# Changing a minibinder against a DUF5615 domain-containing protein

The starting design is a 93-residue minibinder that rests two helices and neighboring loops against a helical face of a DUF5615 domain-containing protein from Pseudomonadota.

Target sequence: MKLLLDENLSRRLVPFLQHAYPGTSQVVLLGLESASDREVWQKAKDDGYVIVTRDADFQELSLVWGQPPKVVRLRTLNQTRAATLKVLLDHRELIVESLVTHGLASVEIIP

Starting binder: GVYEFDDDYPKEEGYEDAMDAVDIMLELIKRYKENREKIRERILDAFKNGDFFENLELKNILELKEEDDETILILEFEDKDGKKFKLTVRIKN

Predicted structure:
Amino acid sequence: MKLLLDENLSRRLVPFLQHAYPGTSQVVLLGLESASDREVWQKAKDDGYVIVTRDADFQELSLVWGQPPKVVRLRTLNQTRAATLKVLLDHRELIVESLVTHGLASVEIIP
Amino acid sequence: GVYEFDDDYPKEEGYEDAMDAVDIMLELIKRYKENREKIRERILDAFKNGDFFENLELKNILELKEEDDETILILEFEDKDGKKFKLTVRIKN
């Protein structure tokens, strides 16, 4: 499972996610800094990314346009880089089970 | 945690990026109970590839010591001129 971190998640996390989520990137690293949500959506669909975001926008797009791509929404309060890394590493099994095993379009990670 | 920067550590770099890097290192150390050499190598490689520091390079983890009541990290940075700086971190467990 490879992740595409939304603009509001630090690109500096990408190297630390490669062991658990090989091929993970971030919108700025893909040259999508100025891209619309639709363009980010299409890139994730075409290249097989799971979108990771903190807001509802991509979940709302999922309801309208359907999967793929799949979406992970982080609703945790501590937004530091270390805390964000911890959340994604702690919940890897839950994310995979929800999105792959159960075929869900999205999952919310709540504290 | 107690952070001890060398007196000549570049003040213009600020301390927040170094402190953030330490928090990430501690998280990775907790998860990977592998050989300490492997953990050090993985951490250093990730920081090199992550563009984490502007004018410094994290060159070495000189000490990584976990005891029942304390974790000690000693980090070595290098600037563009090859000058080295240390950061010592002591964290009560």
């Amino acid at each position: 499972m490879k992740l595409l971190l939304d603009e509001n998640l630090s690109r500096r996390l990408v190297p630390f996610l490669q062991h658990a989520y090989p091929g993970t990137s971030q919108v700025v690293l893909l040259g999508l800094e100025s891209a619309s949500d639709r363009e980010v959506w299409q890139k994730a669909k075409d290249d097989g990314y799971v979108i990771v975001t903190r807001d509802a926008d991509f979940q709302e797009l999922s309801l309208v346009w359907g999967q793929p791509p799949k979406v992970v929404r982080l609703r945790t309060l501590n937004q530091t880089r270390a805390a964000t890394l911890k959340v994604l590493l702690d919940h890897r099994e839950l994310i995979v089970e929800s999105l792959v095993t159960h075929g869900l379009a999205s999952v919310e990670i709540i504290p | 945690g107690v952070y001890e920067f060398d007196d000549d550590y570049p003040k213009e770099e600020g301390y927040e990026d170094a402190m953030d890097a330490v928090d990430i290192m501690l998280e990775l150390i907790k998860r990977y109970k592998e050989n300490r050499e492997k953990i050090r190598e993985r951490i250093l490689d990730a920081f090199k590839n992550g563009d984490f520091f502007e004018n410094l390079e994290l060159k070495n983890i000189l000490e990584l010591k976990e005891e029942d009541d304390e974790t000690i990290l000693i980090l070595e940075f290098e600037d563009k001129d090859g000058k080295k700086f240390k950061l010592t971190v002591r964290i009560k467990n």

Binder residues I24, L28, A46, F47 and F52 gather around target F16. Nearby, binder D17, D20 and R31 form salt bridges with target R12, R81 and D90, respectively. All structures and binding outcomes here are computed, not measured.

Each round starts from the running best. Residues belong to the binder unless marked as the target's.

## Round 1: N49W

N49, on helix 2, only grazes target P15. Introducing N49W leaves predicted affinity about the same, and it is not kept. The tryptophan lies against target V14 and P15, and the F52 backbone gains a hydrogen bond to target R12. Extra contact need not bring extra benefit.

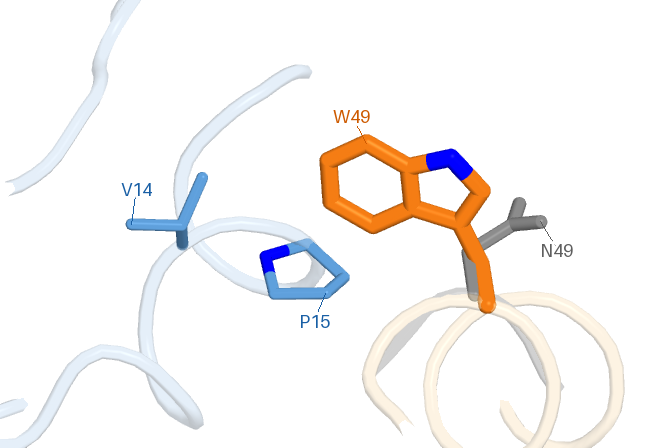
N49W beside target V14 and P15, with the old side chain gray, the new one orange and target residues blue. The close-ups each come from a single predicted structure, whose polar contacts are dashed; only those that persist from model to model count as bonds in the text.

## Round 2: D23I, F47Y and N49I

D23, on helix 1, brushes target A82; on helix 2, F47 meets target F16 and N49 grazes target P15. In a word, the prediction is worse, and by far. No reliable bound arrangement emerges. Burying a tyrosine hydroxyl may be costly, but the three effects cannot be separated.

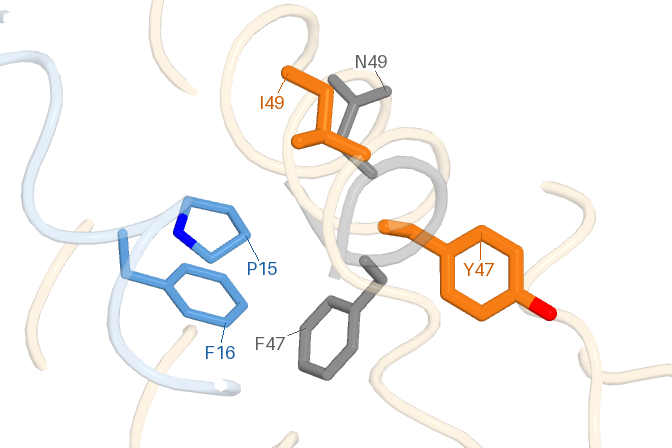
N49I and F47Y beside target P15 and F16.

## Round 3: R31H

R31, on helix 1, touches target L89, forms a salt bridge with target D90 and hydrogen-bonds to the backbone of target K86, close to that lysine's positive charge. R31H appears beneficial to predicted binding and becomes the running best. Histidine still touches target L89 and hydrogen-bonds to target D90. Shorter and mostly neutral, it probably relieves the repulsion.

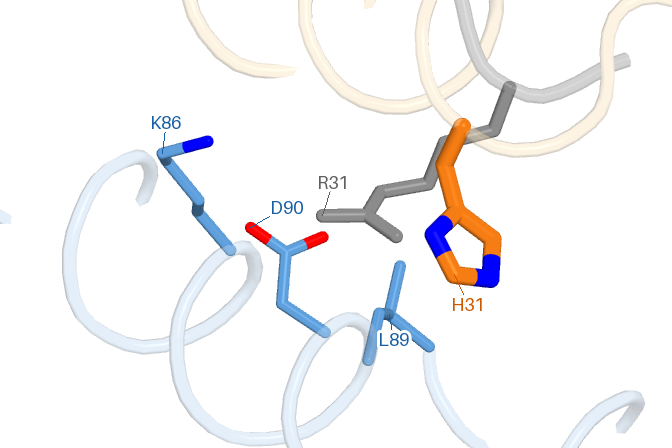
R31H with target K86, L89 and D90.

## Round 4: H31W, R42H and I43F

H31 contacts target L89 and D90. On helix 2, R42 hydrogen-bonds to target H19 and I43 skims target F16. The prediction classes this mutant as strongly affinity-reducing. Its placement is too uncertain to read contacts from, though the larger rings at 31 and 43 could cause crowding.

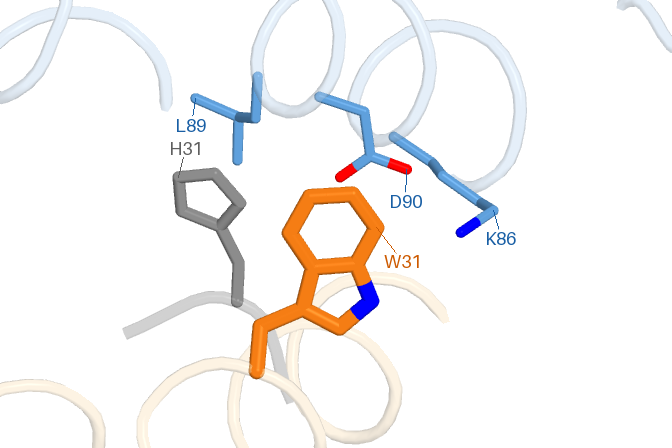
H31W laid onto the earlier design's pose, near target K86, L89 and D90.

## Round 5: Y32F

Y32, in the loop after helix 1, leans on target H19 and hydrogen-bonds to it. Introducing Y32F decreases predicted affinity, so it is dropped. The ring contact survives, but the hydrogen bond goes with the hydroxyl, and D17 loses its salt bridge to target R12. Either loss could contribute.

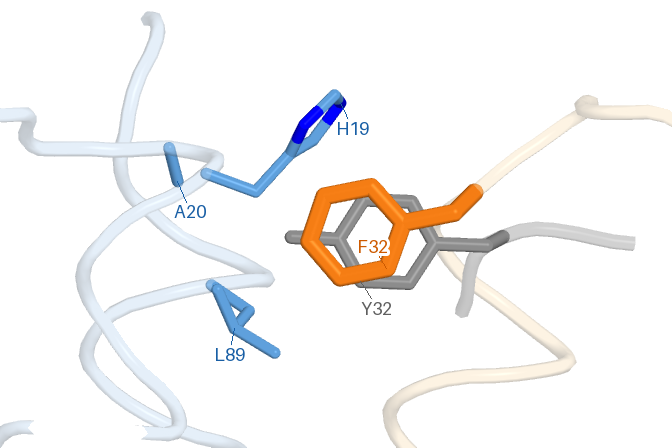
Y32F near target H19, A20 and L89.

## Round 6: E27V, Y32F and N35D

E27, on helix 1, touches target A82 and K86, Y32 bonds to target H19, and loop residue N35 has no regular partner. Summed up in a word, the prediction is better, and all three changes carry forward.

V27 adds target L85 to its contacts, F32 stays against target H19, and D35 remains free. Since Y32F alone was unfavorable, valine's nonpolar fit is a plausible source of the gain, although it is not tested alone.

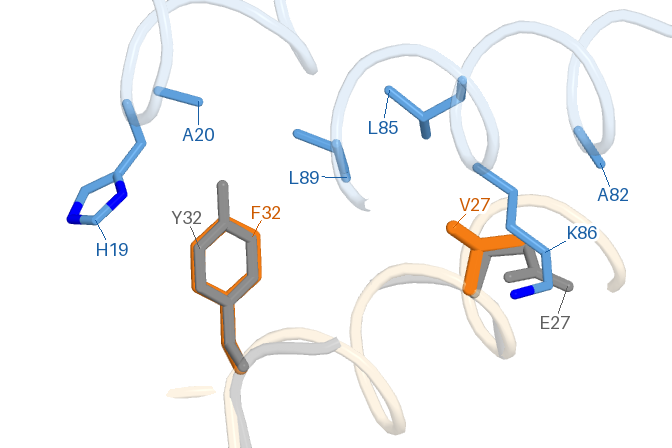
E27V and Y32F with target H19, A82, L85, K86 and L89.

## Round 7: L28M

L28, on helix 1, sits against target F16 and L85. L28M appears to help modelled binding and joins the running best. Methionine keeps both partners, while F52 loses touch with target F16. A flexible, unbranched chain may fit more comfortably, but the contacts alone do not explain the gain.

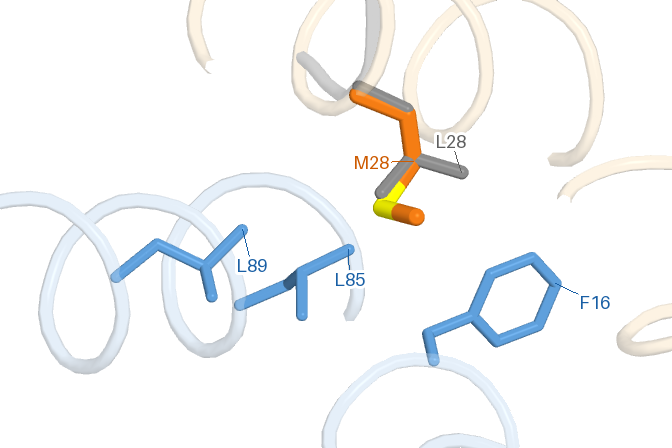
L28M among target F16, L85 and L89.

## Round 8: F32I, R42T and G50L

F32 touches target H19 and L89, R42 also meets that histidine, and G50, on helix 2, just reaches target R12 and P15. This mutant is computed to be sharply affinity-reducing. L50 presses against target R12, P15 and F16, but I32 and T42 disengage, and F52 leaves target R81. The new contacts apparently cannot make up for those lost.

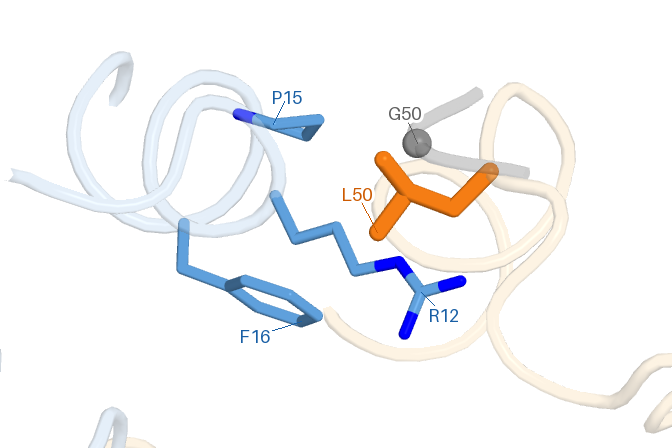
G50L beside target R12, P15 and F16.

## Round 9: H31V, R42H and F47L

H31, R42 and F47 rest on target L89, H19 and F16, respectively. Introducing these changes lowers expected affinity. V31 and L47 keep their partners, while H42 instead hydrogen-bonds to the backbone of target P15. Despite gains elsewhere, F52 loses target R81. The smaller side chains may fill the interface less well.

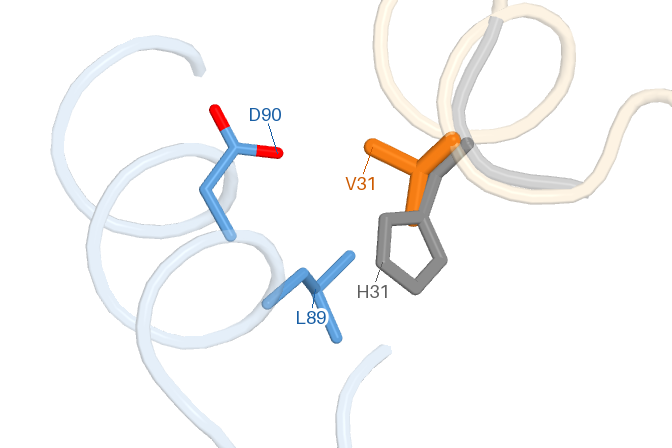
H31V near target L89 and D90.

## Round 10: D7E

D7 lies in a loop with no lasting target contact. The one-word prediction is neutral, so D7 stays. Glutamate keeps the charge and also finds no partner, which probably explains the result.

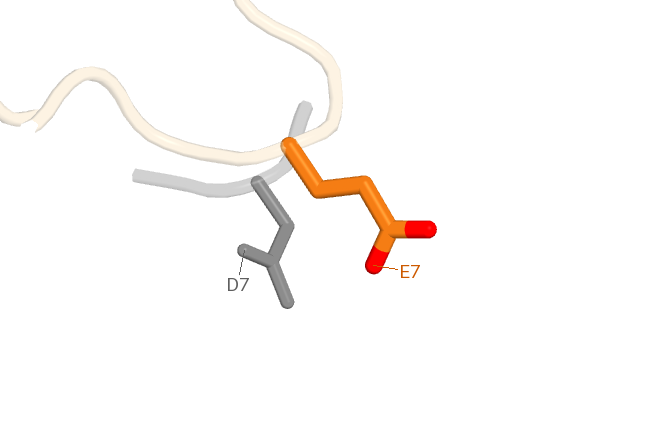
D7E, with no target residue close enough to draw.

## Round 11: D8N, V27I and I91V

V27 nestles against target A82, L85 and K86; D8, in a loop, and I91, on strand 4, are off the interface. The combination appears detrimental to predicted binding. I27 keeps the same partners, the other two stay unengaged, and D17 gains a salt bridge to target R81. These contacts do not account for the decline.

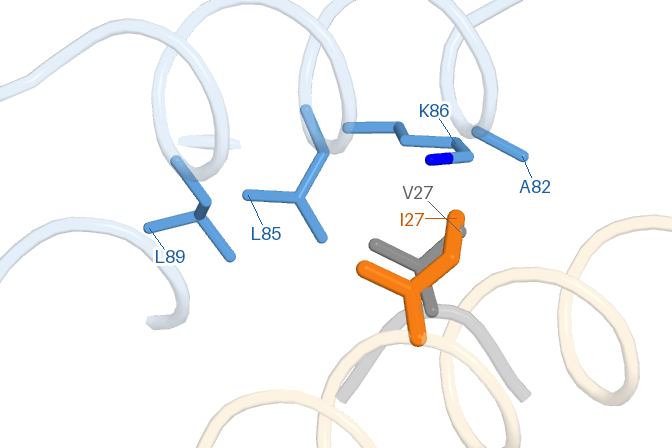
V27I with target A82, L85, K86 and L89.

## Round 12: D23E, I24K and A46S

D23 brushes target A82, its neighbor I24 touches target F16 and A82, and A46, on helix 2, meets target P15 and F16. The predicted classification is severely affinity-reducing, with no dependable bound pose. Putting charged and polar groups into the nonpolar cluster is a likely cause.

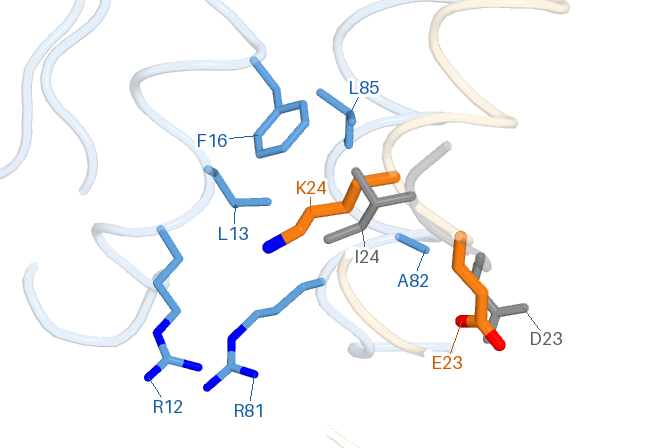
I24K and D23E near target F16, R81, A82 and L85.

## Round 13: I43T, F47L and F52Y

I43 skims target F16, F47 rests on it, and loop residue F52 lies along target R12 and R81. Introducing the trio greatly decreases predicted affinity. T43 and L47 keep similar contacts, while Y52 trades target R81 for target F16. Threonine might weaken helix 2 or its packing, but the contacts give no clear cause.

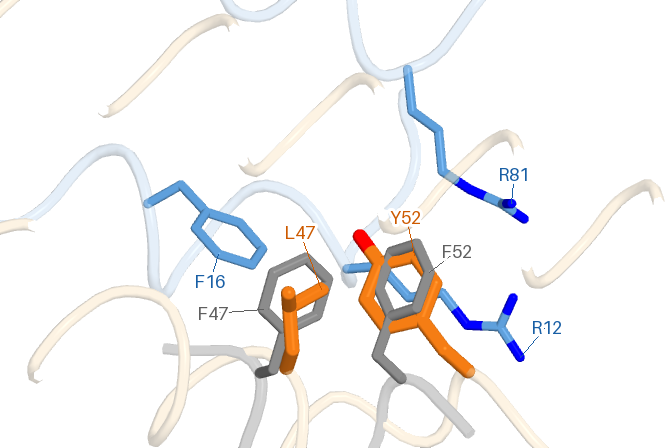
F52Y and F47L with target R12, F16 and R81.

## Round 14: F47L

Here F47, a partner of target F16, changes alone. In a word, predicted binding is worse. Leucine still reaches that partner, but F52 leaves target R81 as D20 and I24 settle against it. Contact between two aromatic rings seems valuable, and its loss may have contributed in rounds 9 and 13.

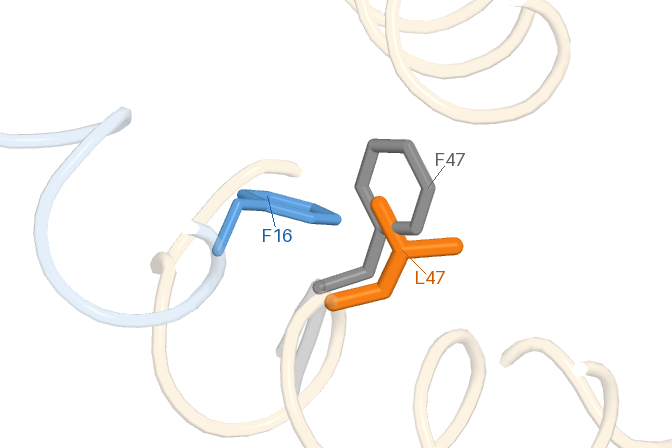
F47L beside target F16.

## Round 15: E13D, V27E and A46K

E13, on helix 1, has no stable partner; V27 meets target A82, L85 and K86, and A46 meets target P15 and F16. The set appears highly detrimental to modelled binding.

E27 keeps only target K86 and brings its negative charge near target D90. K46 adds a hydrogen bond to the backbone of target P15, but F32, R42 and N49 each lose contact with a partner. Repulsion at 27 and bulk at 46 may both unsettle the fit.

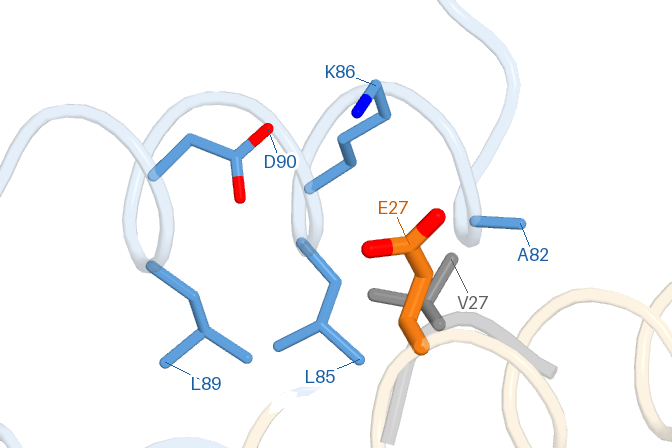
V27E near target A82, L85, K86 and D90.

## Round 16: F52Y

F52 lies along target R12 and R81. This mutant is predicted to be roughly affinity-neutral and is not kept. Tyrosine holds both arginines and adds target F16, while the D51 backbone loses a hydrogen bond to target R12, perhaps an even trade. Round 13's steep decline therefore probably involves I43T or the changes acting together.

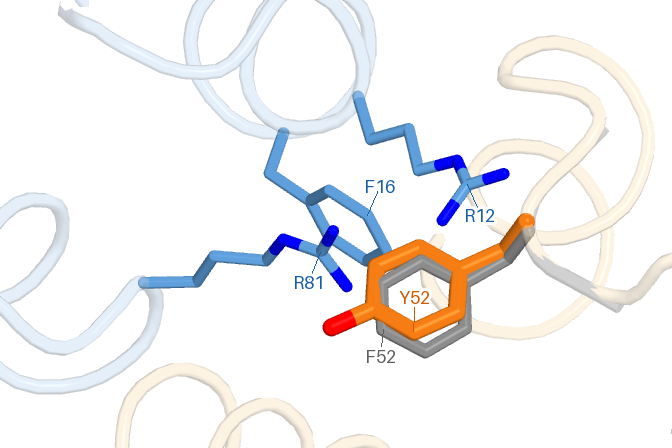
F52Y among target R12, F16 and R81.

## Round 17: D17E, R40A and N49E

D17, on helix 1, and R40, on helix 2, currently lack consistent target contacts, while N49 touches target P15. Introducing these changes increases predicted affinity, and all are kept. E49 still touches target P15, and E17 and A40 remain unengaged, so direct contacts offer no explanation. A more negative binder might better complement the target's nearby arginines.

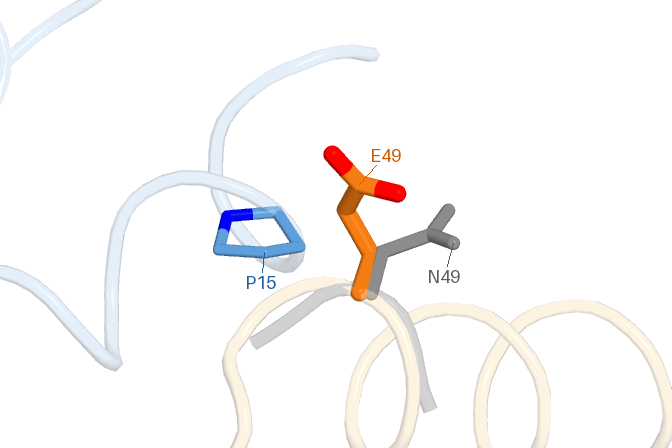
N49E beside target P15.

## Round 18: E41K

E41, on helix 2, does not regularly meet the target. The prediction, in a word, is neutral, and E41 stays. Lysine finds no partner either, so overall charge alone seems a poor guide.

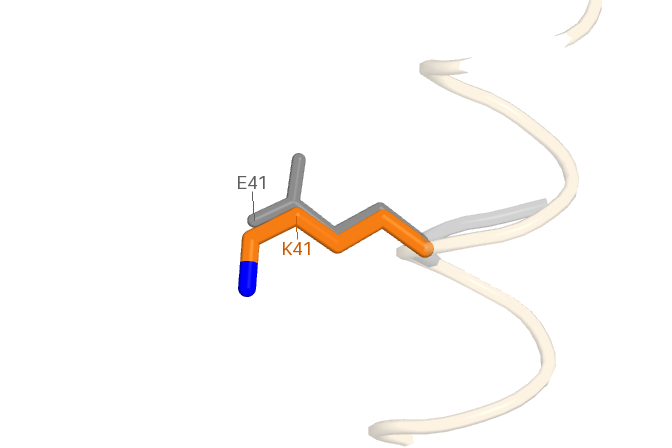
E41K, with no target residue within drawing range.

## Round 19: Y15K

Y15, on helix 1, sits outside the interface. Y15K appears inconsequential for predicted binding and is not adopted. Lysine also makes no lasting target contact, presumably why it is tolerated.

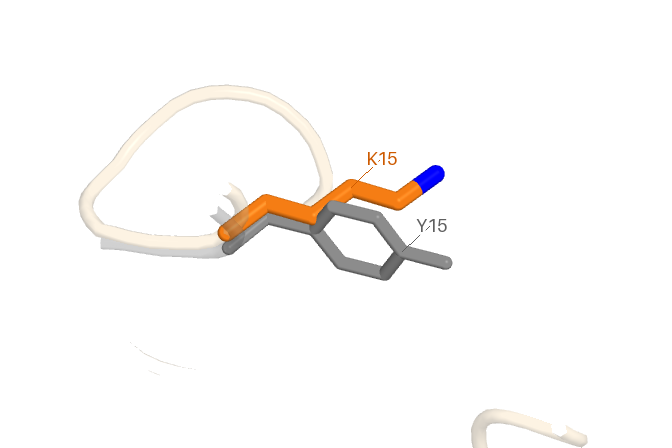
Y15K, with no target residue near enough to show.

## The resulting design

The overall best comes from round 17 and is predicted to bind far better than the start, with a confidently modelled interface. It carries D17E, E27V, L28M, R31H, Y32F, N35D, R40A and N49E.

Final binder: GVYEFDDDYPKEEGYEEAMDAVDIMLVMIKHFKEDREKIAERILDAFKEGDFFENLELKNILELKEEDDETILILEFEDKDGKKFKLTVRIKN

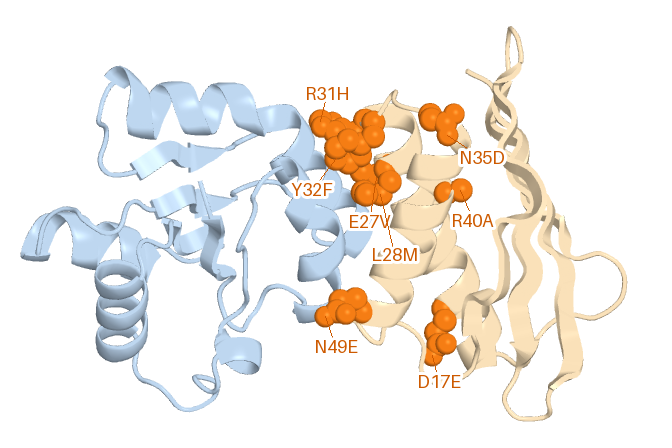
The whole complex, with the target pale blue, the binder pale orange and side chains that differ from the start as orange spheres.

## What this target wants

The predictions favor a nonpolar cluster around target F16: isoleucine at 24, methionine at 28, a small alanine at 46 and phenylalanine at 47. Valine at 27 extends this surface across target A82, L85 and K86. Histidine suits 31 better than arginine, while an aromatic ring at 32 and a long arginine at 42 cover target H19.

Around that cluster, the favored design engages the target's arginines. D20 forms a salt bridge with target R81, E54 and the D51 backbone hold target R12, and an aromatic ring at 52 lies against both.

The predictions discourage leucine at 47 and removing the hydroxyl at 32 on its own. Less certainly, because these changes came in groups, they disfavor charge at 24, 27 or 46 and shorter side chains at 32 and 42. They appear to reward a close chemical fit more than added contact alone.